Shaping a nanobody against a Chromobacterium protease

An arginine projects from a helix of the target, membrane-associated Zn-dependent protease 1 from Chromobacterium, offering both a charged tip and a long stem to pack against. That helix and a group of strands form the site for a nanobody. Every structure and binding effect described here is computed, not measured.

Target: MAEAKPHLLFHMGVGANGQFAVKGTIQNQGDRPVDHGYVVVSMRDKGCRSIGDQLQTFGNVMPGQKLPFEVPVDGKLFSYRLSAFKAFDDMGYELPATDDTLKIIQAREKEDRAVCRKERGRTSE

Starting nanobody: EVQLVESGGGLVQPGGSLRLSCAASGFTFSSYYMSWVRQAPGKGLEWIGRISTGGSTDYNPSLQSLVTISRDNSKNTLYLQMNSLRAEDTATYYCARNSKYMYLGLDYWGQGTTVTVSS

Predicted structure:
Amino acid sequence: MAEAKPHLLFHMGVGANGQFAVKGTIQNQGDRPVDHGYVVVSMRDKGCRSIGDQLQTFGNVMPGQKLPFEVPVDGKLFSYRLSAFKAFDDMGYELPATDDTLKIIQAREKEDRAVCRKERGRTSE
Amino acid sequence: EVQLVESGGGLVQPGGSLRLSCAASGFTFSSYYMSWVRQAPGKGLEWIGRISTGGSTDYNPSLQSLVTISRDNSKNTLYLQMNSLRAEDTATYYCARNSKYMYLGLDYWGQGTTVTVSS
Repeated sequence: MAEAKPHLLFHMGVGANGQFAVKGTIQNQGDRPVDHGYVVVSMRDKGCRSIGDQLQTFGNVMPGQKLPFEVPVDGKLFSYRLSAFKAFDDMGYELPATDDTLKIIQAREKEDRAVCRKERGRTSE
Repeated sequence: EVQLVESGGGLVQPGGSLRLSCAASGFTFSSYYMSWVRQAPGKGLEWIGRISTGGSTDYNPSLQSLVTISRDNSKNTLYLQMNSLRAEDTATYYCARNSKYMYLGLDYWGQGTTVTVSS
């Protein structure tokens, strides 16, 4: 069956030279276009407390195409989560989107939580 | 200050192999996860993989059969072994330090070393 298959291949934070952004790549692994979509970056402080969200739209992703995206972040980026990855067809129906980074995130989740706990303990509020 | 210097790039024939090195200074190398990232001409960044402080690796699934990341904490050096290289592997390869705070965050970068795969 012909369908669009939007995949989030990876994403990473970049905090060099006073410029902060989350950069990544989306691929359409299906045989129908992805018309548009968006990602949401949830920014966090050193203790992993939420300090805001930034939404970034993306446009058409043709079958097989790898589309790079960038989510600009104002100020310093200490930590983040990609809290949404949504994609839509040209009729506005939501497409089943796959986040290929979840296995990587899950493998590191215990270690990441430990860093958050240590930072909260050191900076006690 | 934090410095990351990549080396080992150059011209290689298709099917060939290449080992890249990254010399680190200005921080406690053994305390940080490290990553390799590449950028083909005119394309976006592509994360290759990372290595933990103890040597465990995670790779971009589309590349995992082609690359091996290793480190030598006694020499403050990160390595990328690439095999079966193809023209599409032509890129600038960057060594980067993972942030202790940012999930999949890279807070310092090298200037990169260029690999050209061409007959």

Numbering is sequential along each chain, not by an antibody scheme. At the start, the binder's framework residues V37, L45 and W109 gather around target M12, while W47 rests on target F10 and I104. Binder Y33 and R50 meet the helix at E111 and at the arginine, R108, and the CDR3 loop spans helix and strands. Each variant is built on the best design so far, called the reference.

If D to K at position 58 and S to I at position 99 are tested together, the variant should come out behind the reference. Binder D58, in CDR2, has no stable partner, and S99, in CDR3, only grazes target F78. The variant cannot be placed reliably, and neither mutation can be singled out.

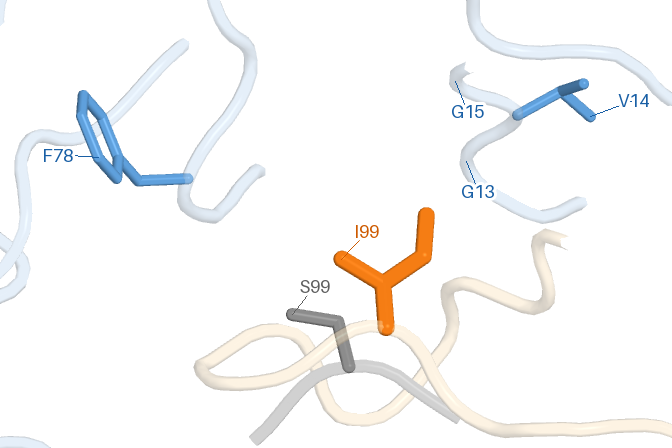
S to I at position 99, with the old side chain gray, the new one orange, and target G13, V14, G15 and F78 blue. The close-ups each come from a single predicted structure, whose polar contacts are dashed; some don't hold up in repeat predictions, and the text doesn't count them.

If M to W at position 102 is applied, binding is predicted to go down. The methionine lies against target L77, F78 and S79. Tryptophan yields no dependable pose, perhaps because its rigid rings cannot fit where a flexible chain does.

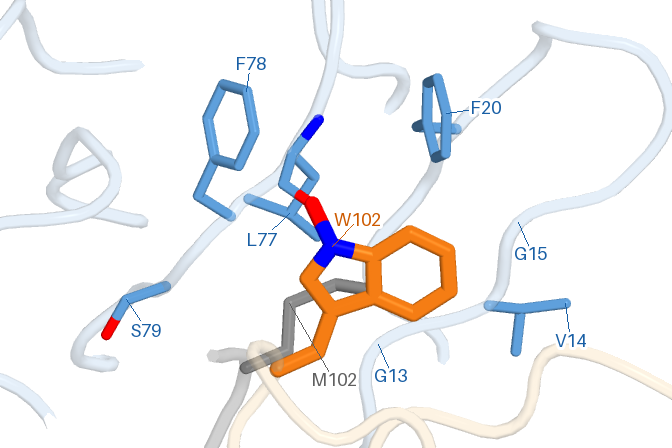
M to W at position 102, beside target L77, F78 and S79.

If D to N at position 58 were made, predicted binding would probably be compromised. Asparagine keeps the shape but drops the charge, and the binder's placement becomes uncertain. Since the aspartate has no lasting contact here, the contacts do not explain the loss.

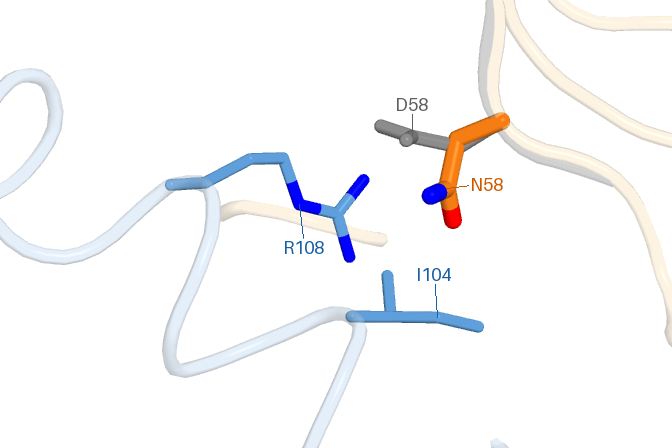
D to N at position 58, overlaid on the earlier pose near target I104 and R108.

In the model, L to S at position 104 renders the binder less sticky toward the target. The leucine brushes target H11, M12, G13, I104 and R108, whereas serine gives no trustworthy arrangement. Even loosely fitted nonpolar bulk may be useful here.

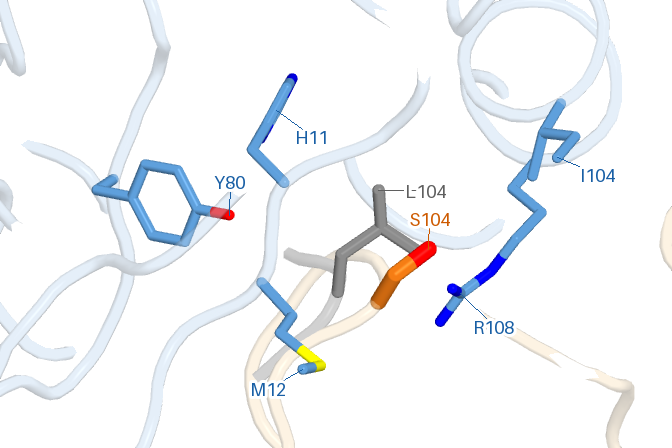
L to S at binder position 104, among target H11, M12, Y80, I104 and R108.

Tested together, Y to T at position 103 and L to M at position 104 should come out far ahead of the reference. The tyrosine leans on target I105 and R108 and hydrogen-bonds to the I105 backbone. Threonine stays against I105 and bonds instead to target D112, a good acceptor for its hydroxyl. Methionine replaces leucine's glancing contacts with packing against target H11 and I104, plus a backbone hydrogen bond to G13. Its unbranched chain may settle in more easily, though the credit belongs to the pair. Binder R50 and D58 also gain contacts with target I104. Both mutations are carried forward.

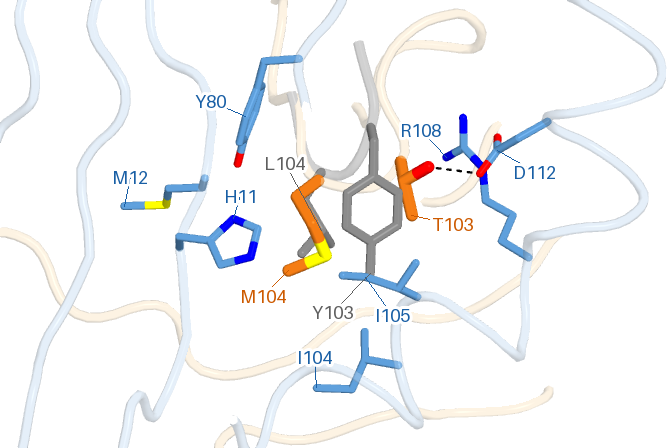
Y to T at position 103 and L to M at position 104, with target H11, I104, I105, R108 and D112.

If Y to V at position 33 is applied, binding is expected to fall sharply. This CDR1 tyrosine lies along target R108 and E111 and hydrogen-bonds to the glutamate. Valine, short and without a hydroxyl, hardly reaches R108, and the backbone bonds from binder S99 and M102 to that arginine also disappear.

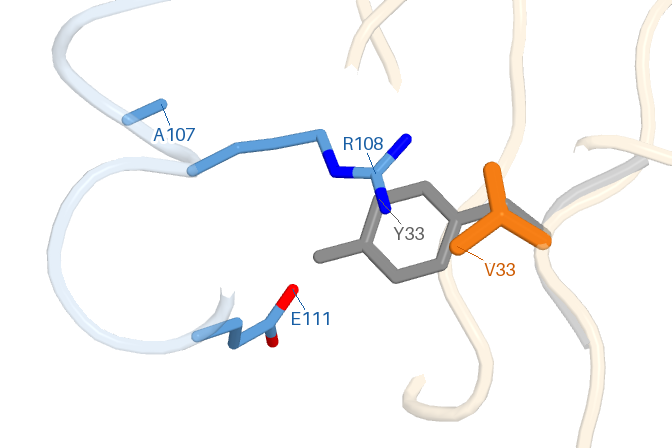
Y to V at position 33, facing target A107, R108 and E111.

Were Y to D at position 101 and T to R at position 103 made, modelled binding would probably be badly compromised. In the reference, binder Y101 packs against target K46, V115 and E119, and T103 bonds to target D112. The new charges might seem to complement K46 and D112, but no credible complex emerges. Opposite charges nearby need not replace a close fit.

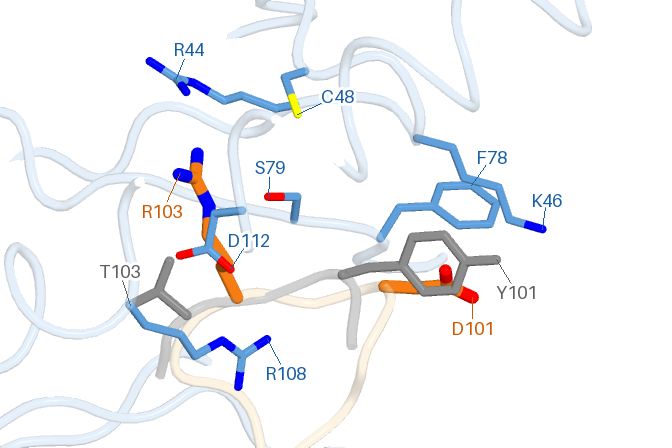
Y to D at position 101 and T to R at position 103, overlaid on the earlier pose near target K46, R108 and D112.

D to F at position 58 renders the binder much less sticky in the prediction. The aspartate now touches target I104, which might suggest room for a hydrophobic partner. Yet phenylalanine leaves the pose unresolved, possibly through added bulk or lost charge.

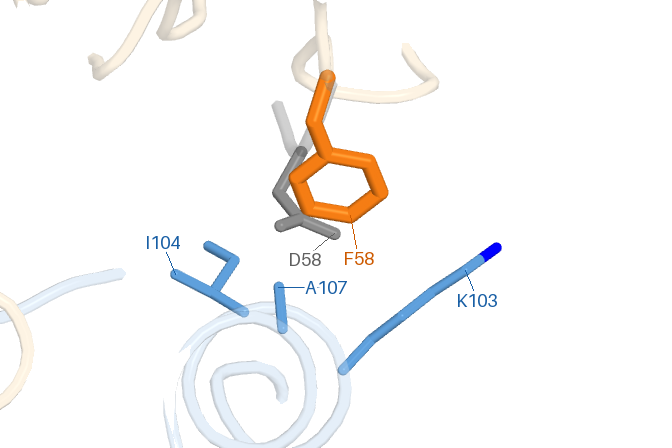
D to F at position 58, near target K103, I104 and A107.

If M to V at position 102 is tested, it should trail the reference. Valine keeps the packing against target F78, S79 and Y80 and adds a backbone bond to F78, but loses target L77 and the backbone bond to R108. Branching close to the backbone may shift the loop unfavorably.

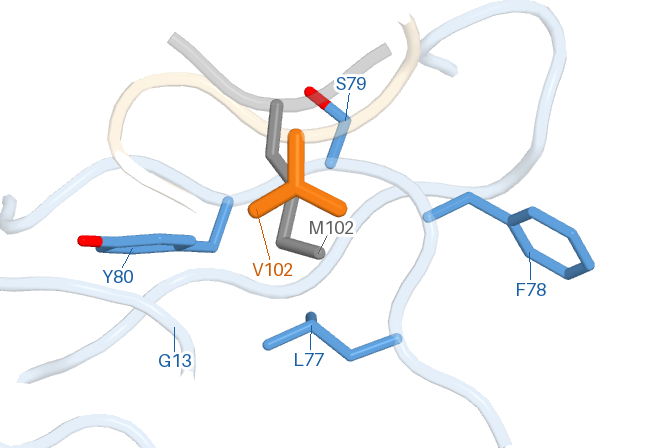
M to V at position 102, beside target L77, F78, S79 and Y80.

With M to I at position 104 applied, computed binding drops steeply. Isoleucine meets only target Y80, giving up methionine's contacts with target H11, I104 and G13. Both side chains are nonpolar and similar in size, so shape probably makes the difference.

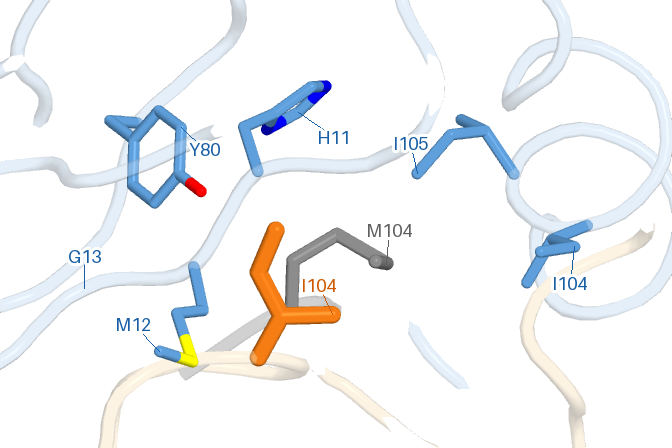
M to I at binder position 104, among target H11, G13, Y80 and I104.

If K to L at position 100 were made, predicted binding would probably suffer. Either residue bonds to target R108 through its backbone, so the direct contacts offer no explanation. Binder M102 loses its own bond to R108, hinting at an indirect effect on the loop.

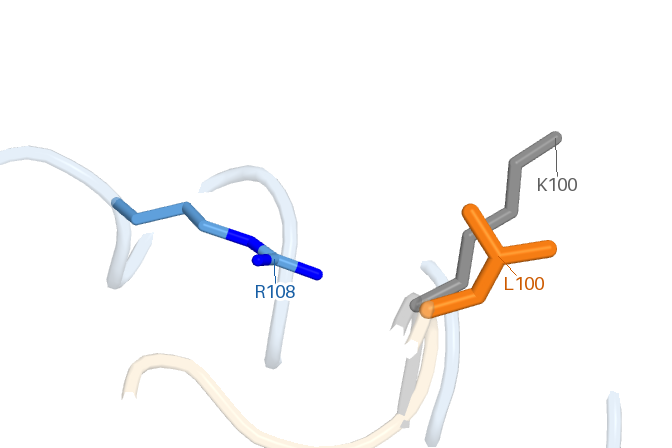
K to L at position 100, next to target R108.

Together, G to R at position 105 and L to Y at position 106 leave the modelled binder far less sticky. Where glycine skims target G13, arginine reaches G13, F20, L77 and F78. Tyrosine keeps leucine's contacts with target M12 and G13 and adds a backbone bond to G15. However, binder Y33 lets go of target E111, and binder E46 loses its salt bridge to target K66. These distant losses may outweigh the local gains.

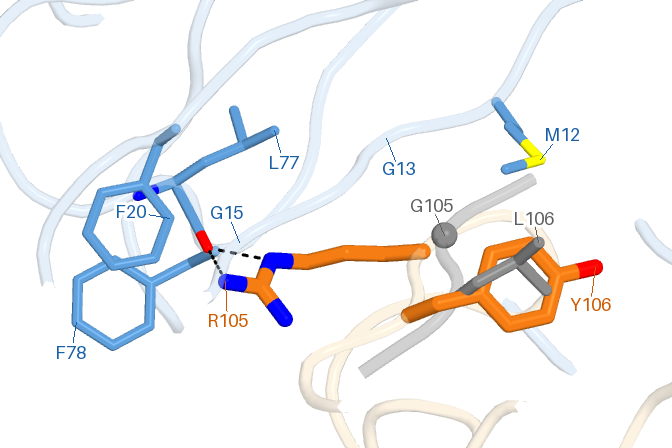
G to R at position 105 and L to Y at position 106, with target M12, G13, G15, F20, L77 and F78.

If M to S at position 102 is tested, it should come out ahead of the reference. Serine gives up target L77, F78 and Y80 but keeps S79 and the backbone bond to R108, while binder L106 gains a backbone bond to target G15. A small, unbranched residue may let the loop align better with the strand. This variant becomes the reference.

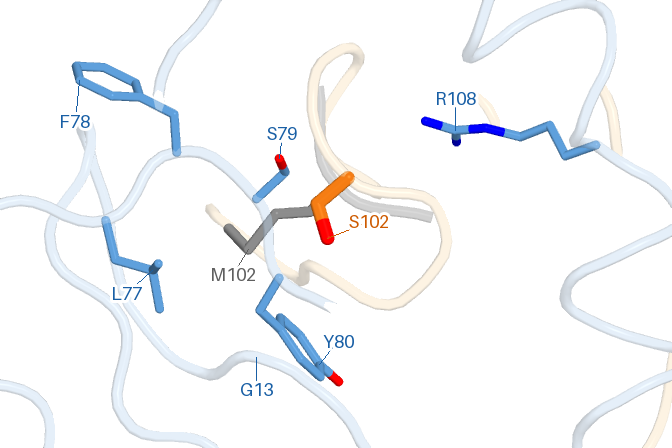
M to S at position 102, with target L77, F78, S79, Y80 and R108.

If S to W at position 99 and D to M at position 107 are applied, binding is predicted to go far down. Binder S99 bonds through its backbone to target R108, and D107 sits at the fringe of target G15, A16 and F20. The larger pair has no convincing pose, so crowding is only a guess.

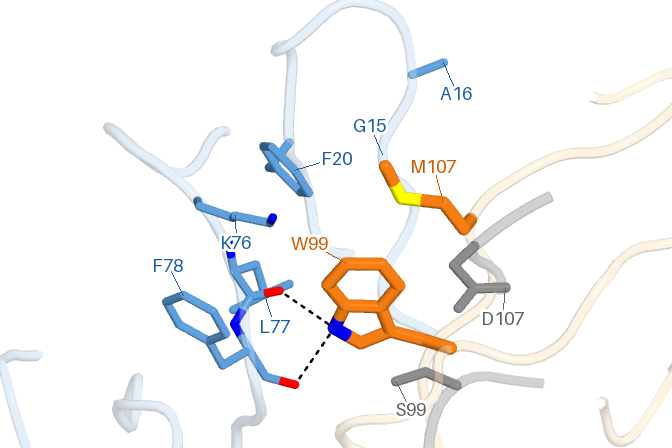
S to W at position 99 and D to M at position 107, near target G15, A16, F20 and F78.

If G to L at position 105 were made, computed binding would probably be improved. Glycine makes only faint contact with target G13 and F20, whereas leucine nestles against G13, L77 and F78. It plausibly covers the nonpolar surface that binder M102 once occupied. Binder Y33 also gains a hydrogen bond to target R108, although S99 loses one. The leucine is kept.

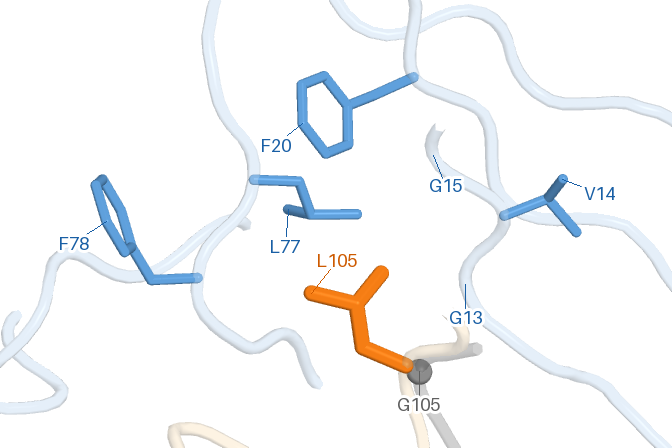
G to L at position 105, beside target G13, F20, L77 and F78.

L to Y at position 105 is expected to render the binder less sticky. Tyrosine retains target G13 and L77 and adds V14 and F20, but loses F78. A compact aliphatic group seems to suit this patch better than a long ring with a polar tip.

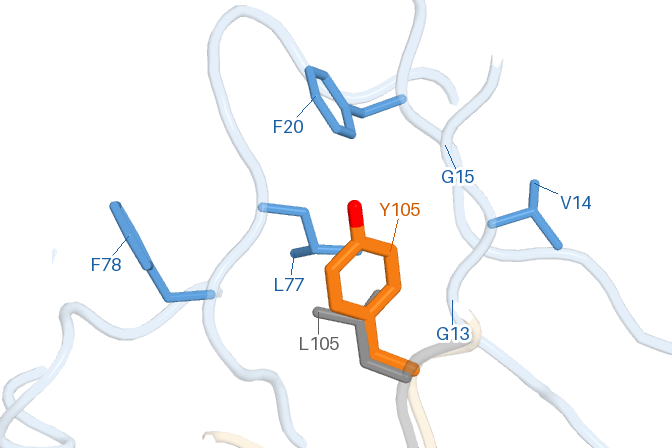
L to Y at position 105, beside target G13, V14, F20, L77 and F78.

Tested as a pair, D to S at position 58 and T to W at position 103 should fall far behind the reference. By now binder D58 forms a salt bridge with target R108, and serine finds no partner. Tryptophan spreads over target I104, I105 and R108 but gives up threonine's hydrogen bonds to D112. Binder Y33 also loses its bonds to the helix. Added packing apparently cannot replace this polar network.

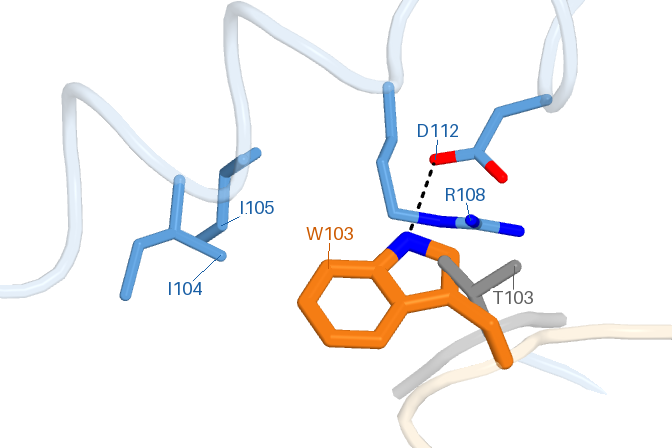
T to W at position 103, against target I104, I105, R108 and D112.

If S to I at position 102 and L to I at position 106 are applied, predicted binding falls greatly. Position 102 still touches target S79, and position 106 keeps its backbone bonds to target G13 and G15. Binder M104 loses target I105, but the contacts hardly explain so large a drop. Branching near the backbone may strain the loop at either position.

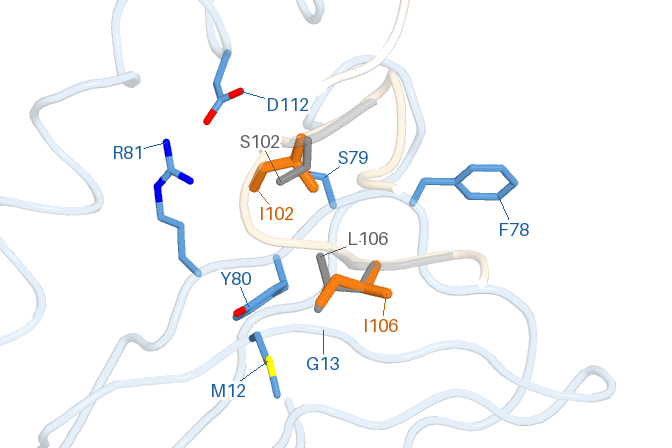
S to I at position 102 and L to I at position 106, with target M12, G13, F78, S79 and Y80.

The best design overall carries M to S at position 102, Y to T at position 103, L to M at position 104 and G to L at position 105. It is predicted to bind far better than the starting nanobody, with a confidently modelled interface.

Final nanobody: EVQLVESGGGLVQPGGSLRLSCAASGFTFSSYYMSWVRQAPGKGLEWIGRISTGGSTDYNPSLQSLVTISRDNSKNTLYLQMNSLRAEDTATYYCARNSKYSTMLLDYWGQGTTVTVSS

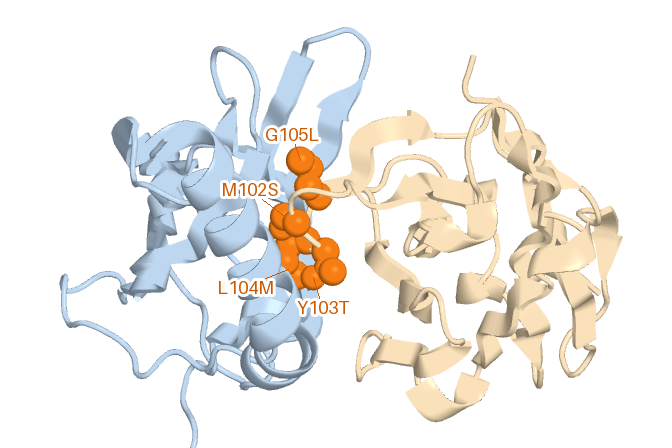
The final complex, with the target pale blue, the binder pale orange and the mutated side chains as orange spheres.

Along the target's helix, the predictions favor a polar network: binder Y33 bonding to target R108 and E111, an aspartate at 58 pairing with R108, and a threonine at 103 bonding to target D112. Along the strands, they favor a flexible methionine at binder position 104 and a leucine at 105 against target L77 and F78, with the backbones of 104 and 106 bonding to the target's G13 to G15 stretch. A small serine suits position 102, while binder Y101 and the hydrophobic framework residues around target F10, M12 and V14 supply further packing.

The predictions disfavor shortening binder Y33, replacing D58, putting leucine at 100, branching near the backbone at 102 or 104, and placing large rings at 102 or, in place of leucine, at 105. Above all, they favor side chains that fit the strands while leaving the bonds to the helix intact.